Single and paired changes in an antibody Fv against an RNA-binding protein from Bacteroidota

The target was an RNA-binding protein from Bacteroidota, and the sequence used may be one domain of it: MKSKIRKFEPQSVSKVLDEIIQSKALNNGITNARINELWFKLMGNNIFNYTEKISLKGKTLFVSLNNAALREELNYGKERIKKMINDQLGKETIGKVVLC
The binder was an antibody Fv, a heavy and a light variable domain, numbered sequentially along each chain; the starting design was: VH: DVQLQESGPSLVKPSQTLSLTCSVTGDPDRILFLSWIRKFPGNRLEYMGFVTLSGRASYNPSLKSRISITRDTSKNQYYLDLNSVTTEDTATYYCANYLLDYWGQGTLVTVSA VL: DIVLTQSPATLSVTPGNSVSLSCRASQSIYSLLHWYQQKSHESPRLLIKYASSLESGIPSRFSGSGSGTDFTLSINSVETEDFGMYFCQQSDDYPVTFGGGTKLEIK

A model of the two together, with the target as the first chain:
Amino acid sequence: MKSKIRKFEPQSVSKVLDEIIQSKALNNGITNARINELWFKLMGNNIFNYTEKISLKGKTLFVSLNNAALREELNYGKERIKKMINDQLGKETIGKVVLC
Amino acid sequence: DVQLQESGPSLVKPSQTLSLTCSVTGDPDRILFLSWIRKFPGNRLEYMGFVTLSGRASYNPSLKSRISITRDTSKNQYYLDLNSVTTEDTATYYCANYLLDYWGQGTLVTVSA
Amino acid sequence: DIVLTQSPATLSVTPGNSVSLSCRASQSIYSLLHWYQQKSHESPRLLIKYASSLESGIPSRFSGSGSGTDFTLSINSVETEDFGMYFCQQSDDYPVTFGGGTKLEIK
Repeated sequence: MKSKIRKFEPQSVSKVLDEIIQSKALNNGITNARINELWFKLMGNNIFNYTEKISLKGKTLFVSLNNAALREELNYGKERIKKMINDQLGKETIGKVVLC
Repeated sequence: DVQLQESGPSLVKPSQTLSLTCSVTGDPDRILFLSWIRKFPGNRLEYMGFVTLSGRASYNPSLKSRISITRDTSKNQYYLDLNSVTTEDTATYYCANYLLDYWGQGTLVTVSA
Repeated sequence: DIVLTQSPATLSVTPGNSVSLSCRASQSIYSLLHWYQQKSHESPRLLIKYASSLESGIPSRFSGSGSGTDFTLSINSVETEDFGMYFCQQSDDYPVTFGGGTKLEIK
């Protein structure tokens, strides 16, 4: 099994995300790679190091953290996290953030 | 867009407490944790600490007995208090997003008699 | 604390030439090294994240390389607007620390 190594490439996030959101066949088509990249960008390496798994199911973002104190702190900011992610995605793609 | 602006006295006497405010305008919900950094004469930068949304703070161990970083969520303001200052605390003080990707303009504080 | 040592302290260059600035860490920080530019009377400006990732809006003449303990910021064909201070910063261990800076000045 070979993981694909992706170069981080600058791109027009708004244009790509508009195509994804406008396609009903891709309504939940945001890849795990894209969501992980966005989480890393918005939270930084230290928070990412405590992140075990992140996934988007429907409009609910699930973030598994392996540090209880960090989970509690981020829970205070989950509405801000939701806003930060949606601003990068261009619309209200995320309806709820669950930290587990 | 988020805007960060430091404010406070430009002159503080030795042994007093240096108190600064960081005001967040534009889109304050873009700030998750807020950091303070200072730049000494001679261009040395020192990370001072940060405060979280719940109000918990983490400090550079070099300052931990003298520093307090707090916040007021209703005012979108963050505060730095540095106790028992000396002339060696003369610096330009910045607030910034905790990722240090976005900084305020900075405010020079001189500590002298 | 992780010590970041920048060299040279001052680098004089004629516009149009290329330069490299060095940052050395006292222990491995993997690729958790970032580069900033600071011009007189301005706040630091993020140029490069994670050793080599160019920040949005930064000219492509800037590039970063390295991992572990040795890192390089390169500026191809220096322009007059590039003169100023350059700092490296690590995010591997708390507290985050900065290098002492390299002053890039006109020759």
Structures and outcomes alike came from a structure prediction model, whose interface score underlies every effect reported here; nothing was measured.

The first round changed light Ser91 to Gln. Ser91 sat in CDR-L3, where its backbone and its side chain each hydrogen-bonded to target Asn45. Predicted binding was reduced, and the starting design stayed the baseline. Gln91 kept only loose contact with target Asn45 and Asn46, and neither hydrogen bond remained in the model. The loss of those two bonds probably accounts for the drop; a longer polar side chain did not replace them.

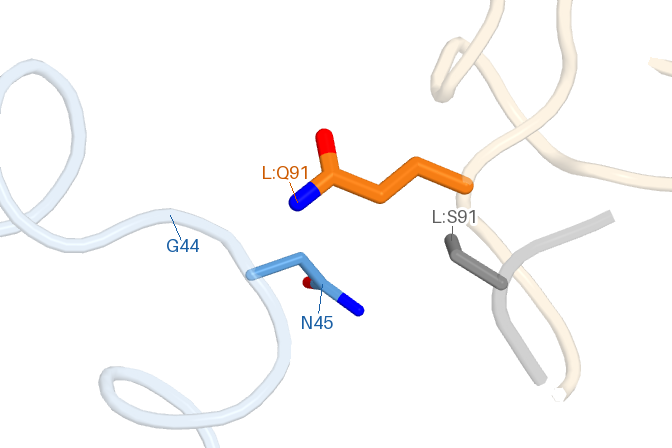
Light Ser91 to Gln, with the old side chain in gray, the new one in orange, and target residues Gly44 and Asn45 in blue. Throughout, dashed lines are the polar contacts of just the one model drawn; the description keeps to bonds found in a majority of the models.

The next round changed heavy Arg30 to Ser. Arg30, in CDR-H1, formed a salt bridge with target Asp87. The change was superior to the baseline by the score, so it was carried forward. Ser30 made only slight contact with target Lys83 and Met84. Elsewhere, heavy Leu32 gained contact with target Ile81, while the salt bridge between heavy Arg56 and target Glu73 was no longer seen. Two salt bridges were thus lost in a design that scored better, which the contacts do not readily explain. One possibility is that removing a positive charge eased repulsion from the nearby Lys83.

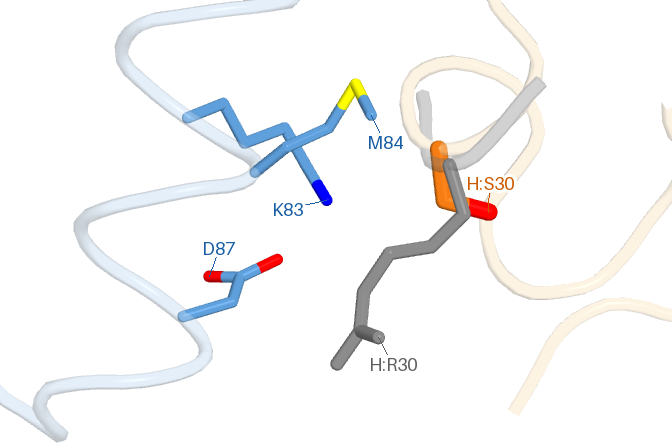
Heavy Arg30 to Ser, shown with target residues Lys83, Met84 and Asp87.

Light Tyr50 was then changed to Phe, which removes a single hydroxyl group. Tyr50, in CDR-L2, lay against target Phe40 and Asn45, and its side chain hydrogen-bonded to the backbone of Asn45. The change was computed to be strongly unfavorable, and the baseline was kept. Phe50 rested against target Pro10 and Phe40 but had lost Asn45, and heavy Leu32 no longer reached target Ile81. The aromatic ring was still there, so the missing hydrogen bond is the likeliest reason: Phe has no polar group with which to make it.

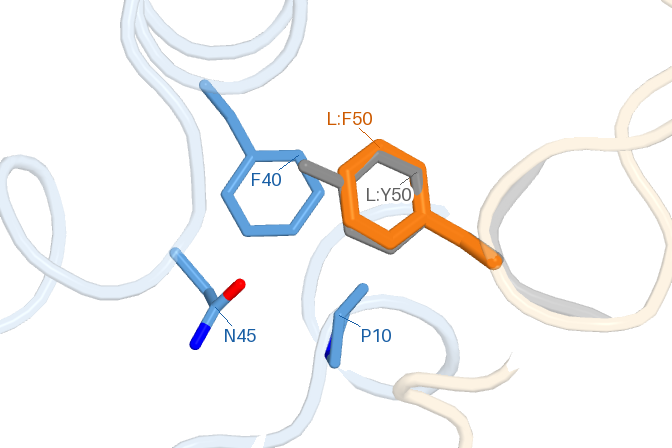
Light Tyr50 to Phe, shown with target residues Pro10, Phe40 and Asn45.

Two light-chain changes were made together in the following round: Tyr30 to Val in CDR-L1 and Tyr50 to Met in CDR-L2. Tyr30 had no steady contact with the target, whereas Tyr50 had the contacts with Phe40 and Asn45 already described. The modelled interaction became much weaker, and the pair was not adopted. The model gave no reliable placement of this variant on the target, so its new contacts cannot be read. Met, like Phe, lacks the hydroxyl of Tyr, which may have contributed, but the two changes were not tested apart.

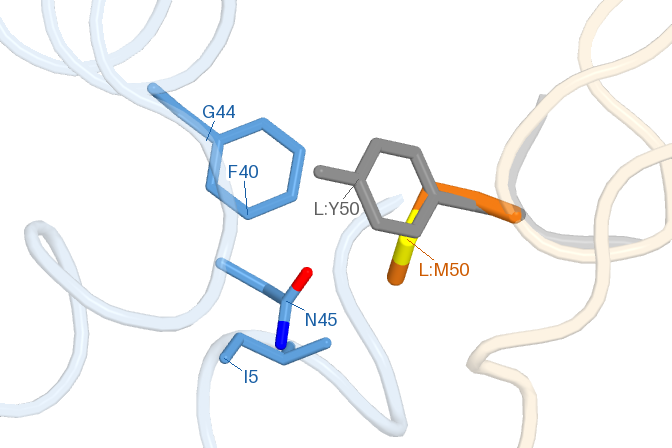
Light Tyr50 to Met, shown with target residues Ile5, Phe40, Gly44 and Asn45.

Attention moved to CDR-H1, where heavy Asp27 was changed to Tyr. Asp27 formed a salt bridge with target Lys83, although it also lay near target Asp87, which carries the same negative charge. Tyr was predicted to be very harmful here, and Asp27 stayed. The new side chain hydrogen-bonded to Asp87, heavy Leu32 gained contact with target Arg80, and the salt bridge between heavy Arg56 and target Glu73 reappeared; heavy Phe33 lost its contact with Glu73. These gains did not make up for the change. The probable cause is the loss of a negative charge facing Lys83.

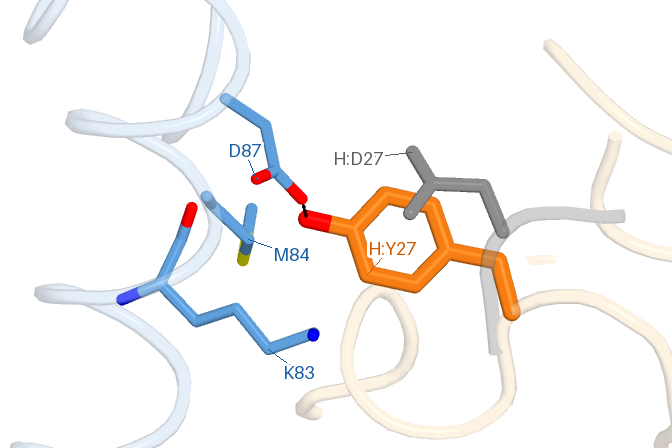
Heavy Asp27 to Tyr, shown with target residues Lys83, Met84 and Asp87.

One position along, heavy Pro28 was changed to Phe. Pro28 hydrogen-bonded to target Arg80 through its backbone, a contact that does not depend directly on the side chain. By the score the variant was inferior to the baseline, which was left as it was. The backbone hydrogen bond survived, but heavy Leu32 lost target Ile81. The contacts explain the result only in part; the much larger Phe side chain may have disturbed its surroundings.

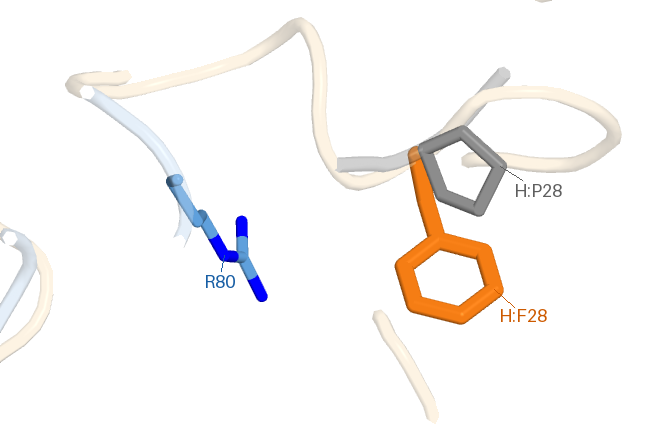
Heavy Pro28 to Phe, shown with target residue Arg80.

Heavy Asp29 to Glu, also in CDR-H1, kept the negative charge and lengthened the side chain. Asp29 lay against target Arg80 and Lys83 and formed a salt bridge with Arg80. Predicted binding was essentially unchanged, and Asp29 was retained. Glu29 still lay against both target residues, though the salt bridge was no longer registered. Keeping a negative charge beside two positive residues is probably why the exchange was tolerated.

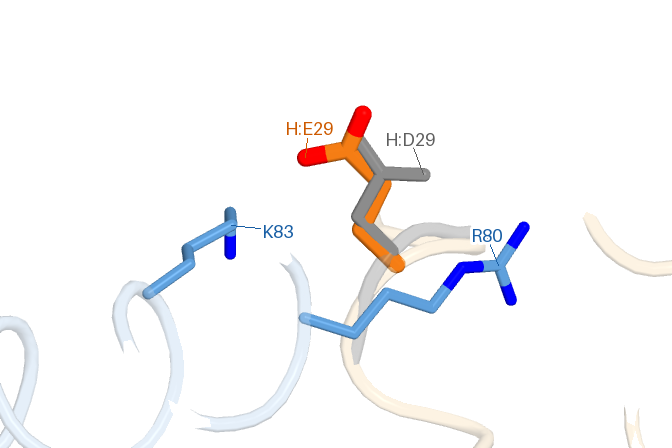
Heavy Asp29 to Glu, shown with target residues Arg80 and Lys83.

The same heavy Asp29 to Glu was next combined with light Ser91 to Ala. In the baseline, Asp29 engaged target Arg80 and Lys83, and Ser91 held Asn45 through its two hydrogen bonds. The pair was predicted to be harmful and was set aside. Glu29 behaved as before, while Ala91 had only faint contact with target Asn45 and Asn46, and heavy Leu32 lost Ile81. Since Glu29 alone had made little difference, the decline points toward Ala91, which, like Gln91, kept neither hydrogen bond.

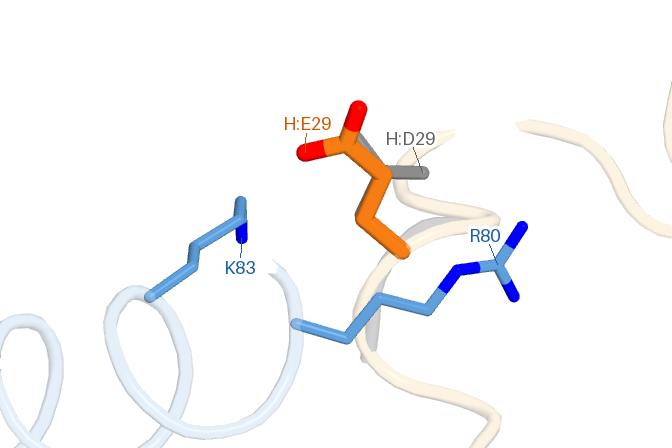
Heavy Asp29 to Glu in the paired variant, shown with target residues Arg80 and Lys83.

Another pair fell in the light chain: Leu32 to Phe in CDR-L1 and Asp92 to Lys in CDR-L3. Leu32 lay against target Asn45. Asp92 made a backbone hydrogen bond and a salt bridge to target Lys2. Together the changes were computed to be favorable, and both entered the baseline. Phe32 still lay against Asn45, while Lys92 made only light contact with Asn45 and Asn46 and had given up Lys2. The broader surface of Phe may have helped against Asn45, but neither change was tried alone, so the gain cannot be assigned. At the least, the contacts with Lys2 appear to have been dispensable in this combination.

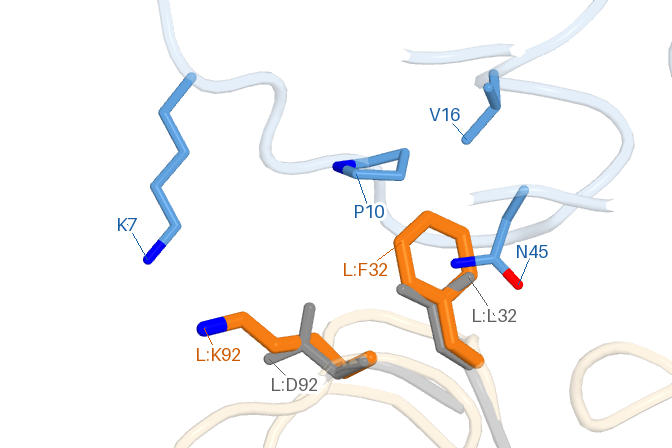
Light Leu32 to Phe and light Asp92 to Lys, shown with target residues Lys7, Pro10, Val16 and Asn45.

The round after that joined heavy Leu32 to Thr, in CDR-H1, with light Ser31 to Ala, in CDR-L1. Heavy Leu32 lay against target Met43 and Ile81; light Ser31 had no steady contact. Predicted binding was greatly reduced, and neither change was kept. The variant had no dependable placement on the target, so no new contacts can be described. Thr is smaller and more polar than Leu, and so a poorer match for Met43 and Ile81. That makes heavy position 32 the likelier source of the loss, though the pair was not separated.

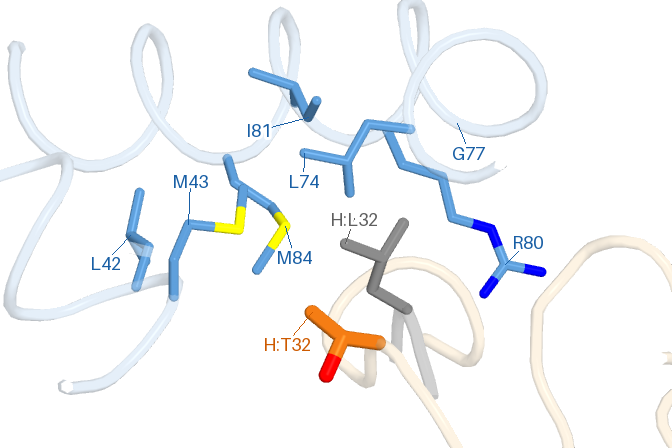
Heavy Leu32 to Thr, shown with target residues Leu42, Met43, Leu74, Gly77, Arg80, Ile81 and Met84.

Two heavy-chain changes followed: Ser54 to Arg in CDR-H2 and Asp101 to Glu in CDR-H3. Ser54 hydrogen-bonded to target Glu73 through both backbone and side chain and lay against target Tyr76, whereas Asp101 had no steady contact. The modelled interaction grew stronger, and both changes were carried forward. Arg54 lay against Glu73 and Tyr76, and Glu101 came loosely near target Lys41. Heavy Arg56 regained contact with Glu73 and heavy Leu99 gained target Gly44, while heavy Phe33 lost Glu73 and framework Arg71 came close to the like-charged target Arg80. A positive side chain beside the negative Glu73 is a plausible reason for the gain, but Glu101 came with it and its share is unknown.

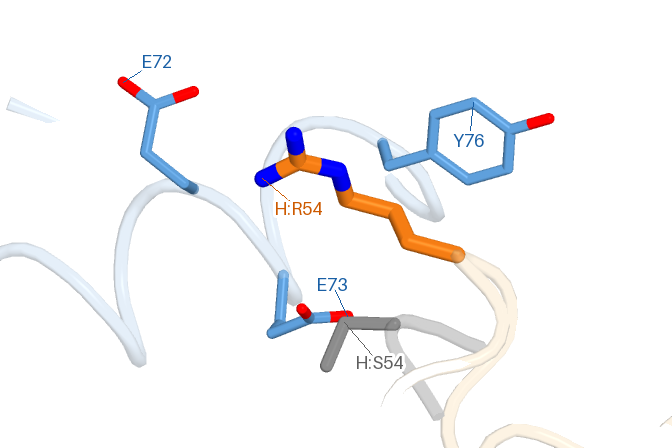
Heavy Ser54 to Arg, shown with target residues Glu72, Glu73 and Tyr76.

Heavy Asp29 was then changed to Tyr together with heavy Leu53 to Ser. Asp29 held target Arg80 by a salt bridge and also lay against Lys83; Leu53, in CDR-H2, lay against target Tyr76 and Arg80. The double change was far inferior by the score, and the baseline stood. The model did not settle on a trustworthy arrangement, so the contacts cannot show which change did more. One removed a negative charge near Arg80 and Lys83, and the other replaced a greasy side chain with a small polar one; either could have contributed.

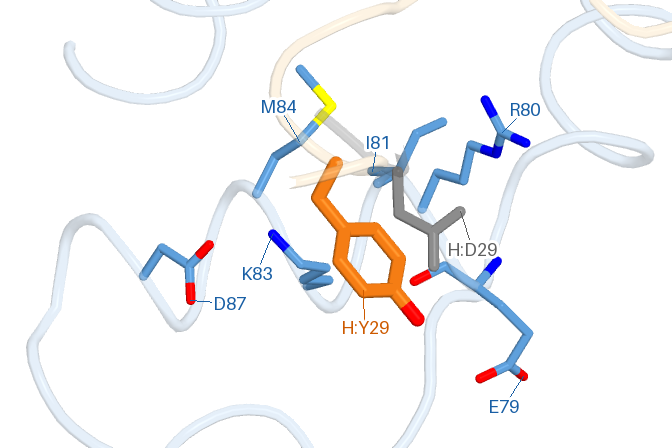
Heavy Asp29 to Tyr, shown with target residues Glu79, Arg80, Ile81, Lys83, Met84 and Asp87.

Heavy Leu34 to Val was a small trim at a CDR-H1 position with no steady contact with the target. It was predicted to be harmless but brought no gain, so Leu34 remained. Val34 made no steady contact either, and the two side chains are similar in character, which fits the lack of effect.

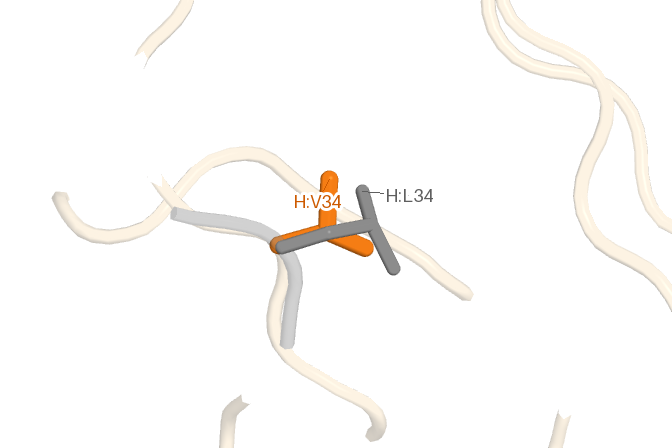
Heavy Leu34 to Val, with no target residue close enough to be drawn.

In CDR-H3, heavy Leu99 was changed to Phe. Leu99 lay against target Met43 and Gly44. The change was computed to be highly unfavorable, and Leu99 was kept. With no reliable placement of the variant, its contacts cannot be listed. Both side chains are greasy, so the greater size of Phe is the more likely problem.

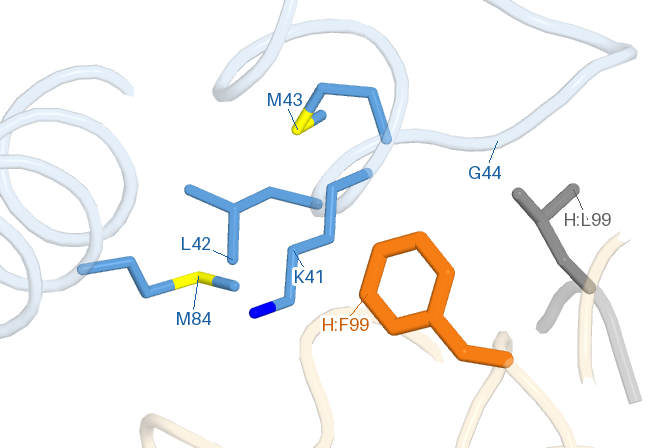
Heavy Leu99 to Phe, shown with target residues Lys41, Leu42, Met43, Gly44 and Met84.

Heavy Ser58 to Thr added one methyl group in CDR-H2, at a position without steady target contact. Predicted binding stayed about the same, and the baseline did not move. Thr58 had no steady contact either, consistent with a position that plays little direct part.

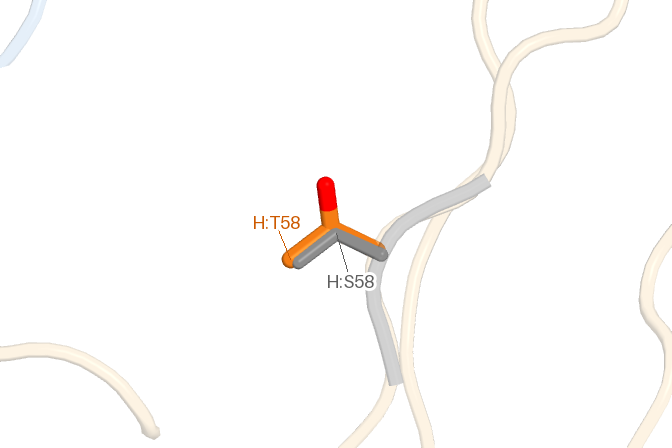
Heavy Ser58 to Thr, with no target residue close enough to be drawn.

Ser58 to Thr was tried again alongside heavy Phe33 to Trp in CDR-H1. Phe33 made only light contact with target Ile47, Glu73 and Leu74, and Ser58 made none that was steady. The pair was neither better nor worse than the baseline to any clear degree, and it was not adopted. Trp33 lay more fully against Ile47, Leu70, Glu73 and Leu74, but heavy Arg56 lost its packing against Glu73 and heavy Tyr98 lost Ile47. The larger aromatic surface probably gained at one place what was given up at its neighbors.

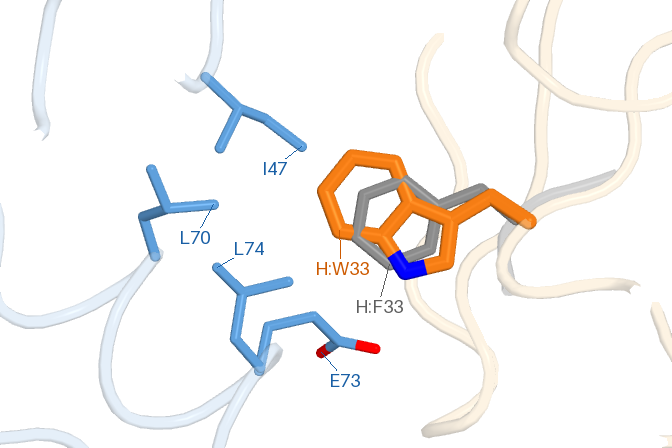
Heavy Phe33 to Trp, shown with target residues Ile47, Leu70, Glu73 and Leu74.

Light Tyr94 to Ser, in CDR-L3, replaced a large aromatic side chain with a small polar one. Tyr94 had no steady contact with the target. The change was predicted to be neutral, and Tyr94 was retained. Ser94 had no steady contact either, which agrees with the small effect despite the large difference in size.

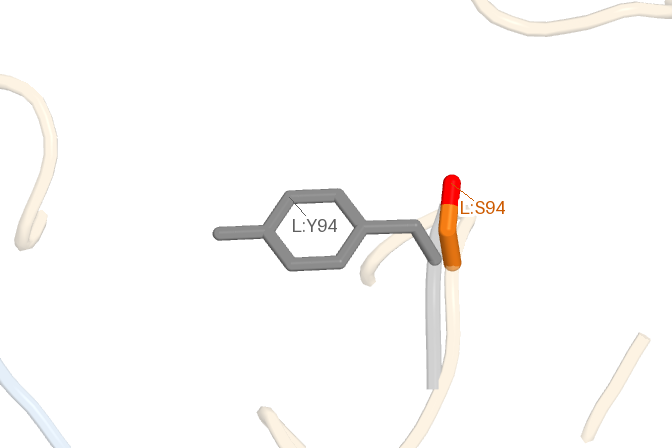
Light Tyr94 to Ser, with no target residue close enough to be drawn.

The overall best design was therefore the baseline set when heavy Arg54 and Glu101 were added. It also carried heavy Ser30, light Phe32 and light Lys92, and its predicted binding was far better than that of the starting design: VH: DVQLQESGPSLVKPSQTLSLTCSVTGDPDSILFLSWIRKFPGNRLEYMGFVTLRGRASYNPSLKSRISITRDTSKNQYYLDLNSVTTEDTATYYCANYLLEYWGQGTLVTVSA VL: DIVLTQSPATLSVTPGNSVSLSCRASQSIYSFLHWYQQKSHESPRLLIKYASSLESGIPSRFSGSGSGTDFTLSINSVETEDFGMYFCQQSKDYPVTFGGGTKLEIK

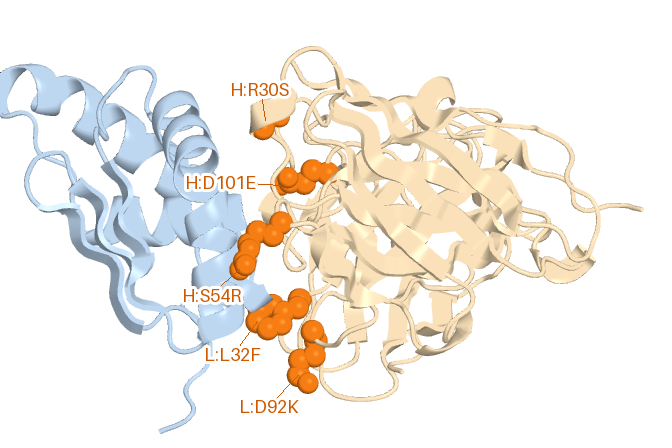
The whole final complex, with the target in pale blue, the binder in pale orange, and the side chains that differ from the start as orange spheres.

Taken together, the predictions favor a binder that meets this target with three kinds of side chain. Toward target Arg80 and Lys83, CDR-H1 needs negative charge. Heavy Asp27 was much better than Tyr, and heavy position 29 accepted Asp or Glu; Tyr at 29 failed only in company with a change at Leu53. Toward target Glu73, CDR-H2 appears to suit positive charge, with heavy Arg54 and Arg56 beside it and Thr52 adding a hydrogen bond, although the benefit of Arg54 was seen only together with Glu101.

Around target Met43, the predictions favor greasy side chains of moderate size. Heavy Leu99 should not be enlarged to Phe, and heavy Leu32 is probably best left greasy, though its exchange for Thr was tested only in a pair. At target Asn45, the light chain needs precise polar contacts: Tyr at position 50 for its hydroxyl as well as its ring, and Ser at position 91, where neither Gln nor Ala kept the hydrogen bonds. Phe at light position 32 is a reasonable companion, with its own contribution unproven.

The changes to avoid are those that remove charge facing Lys83, strip the hydroxyl from light Tyr50, or put a bulky group at heavy Pro28. A salt bridge is not always worth keeping, since replacing heavy Arg30 with Ser was predicted to help. Heavy positions 34 and 58 and light position 94 made little difference in the variants tried, so they offer freedom more than opportunity.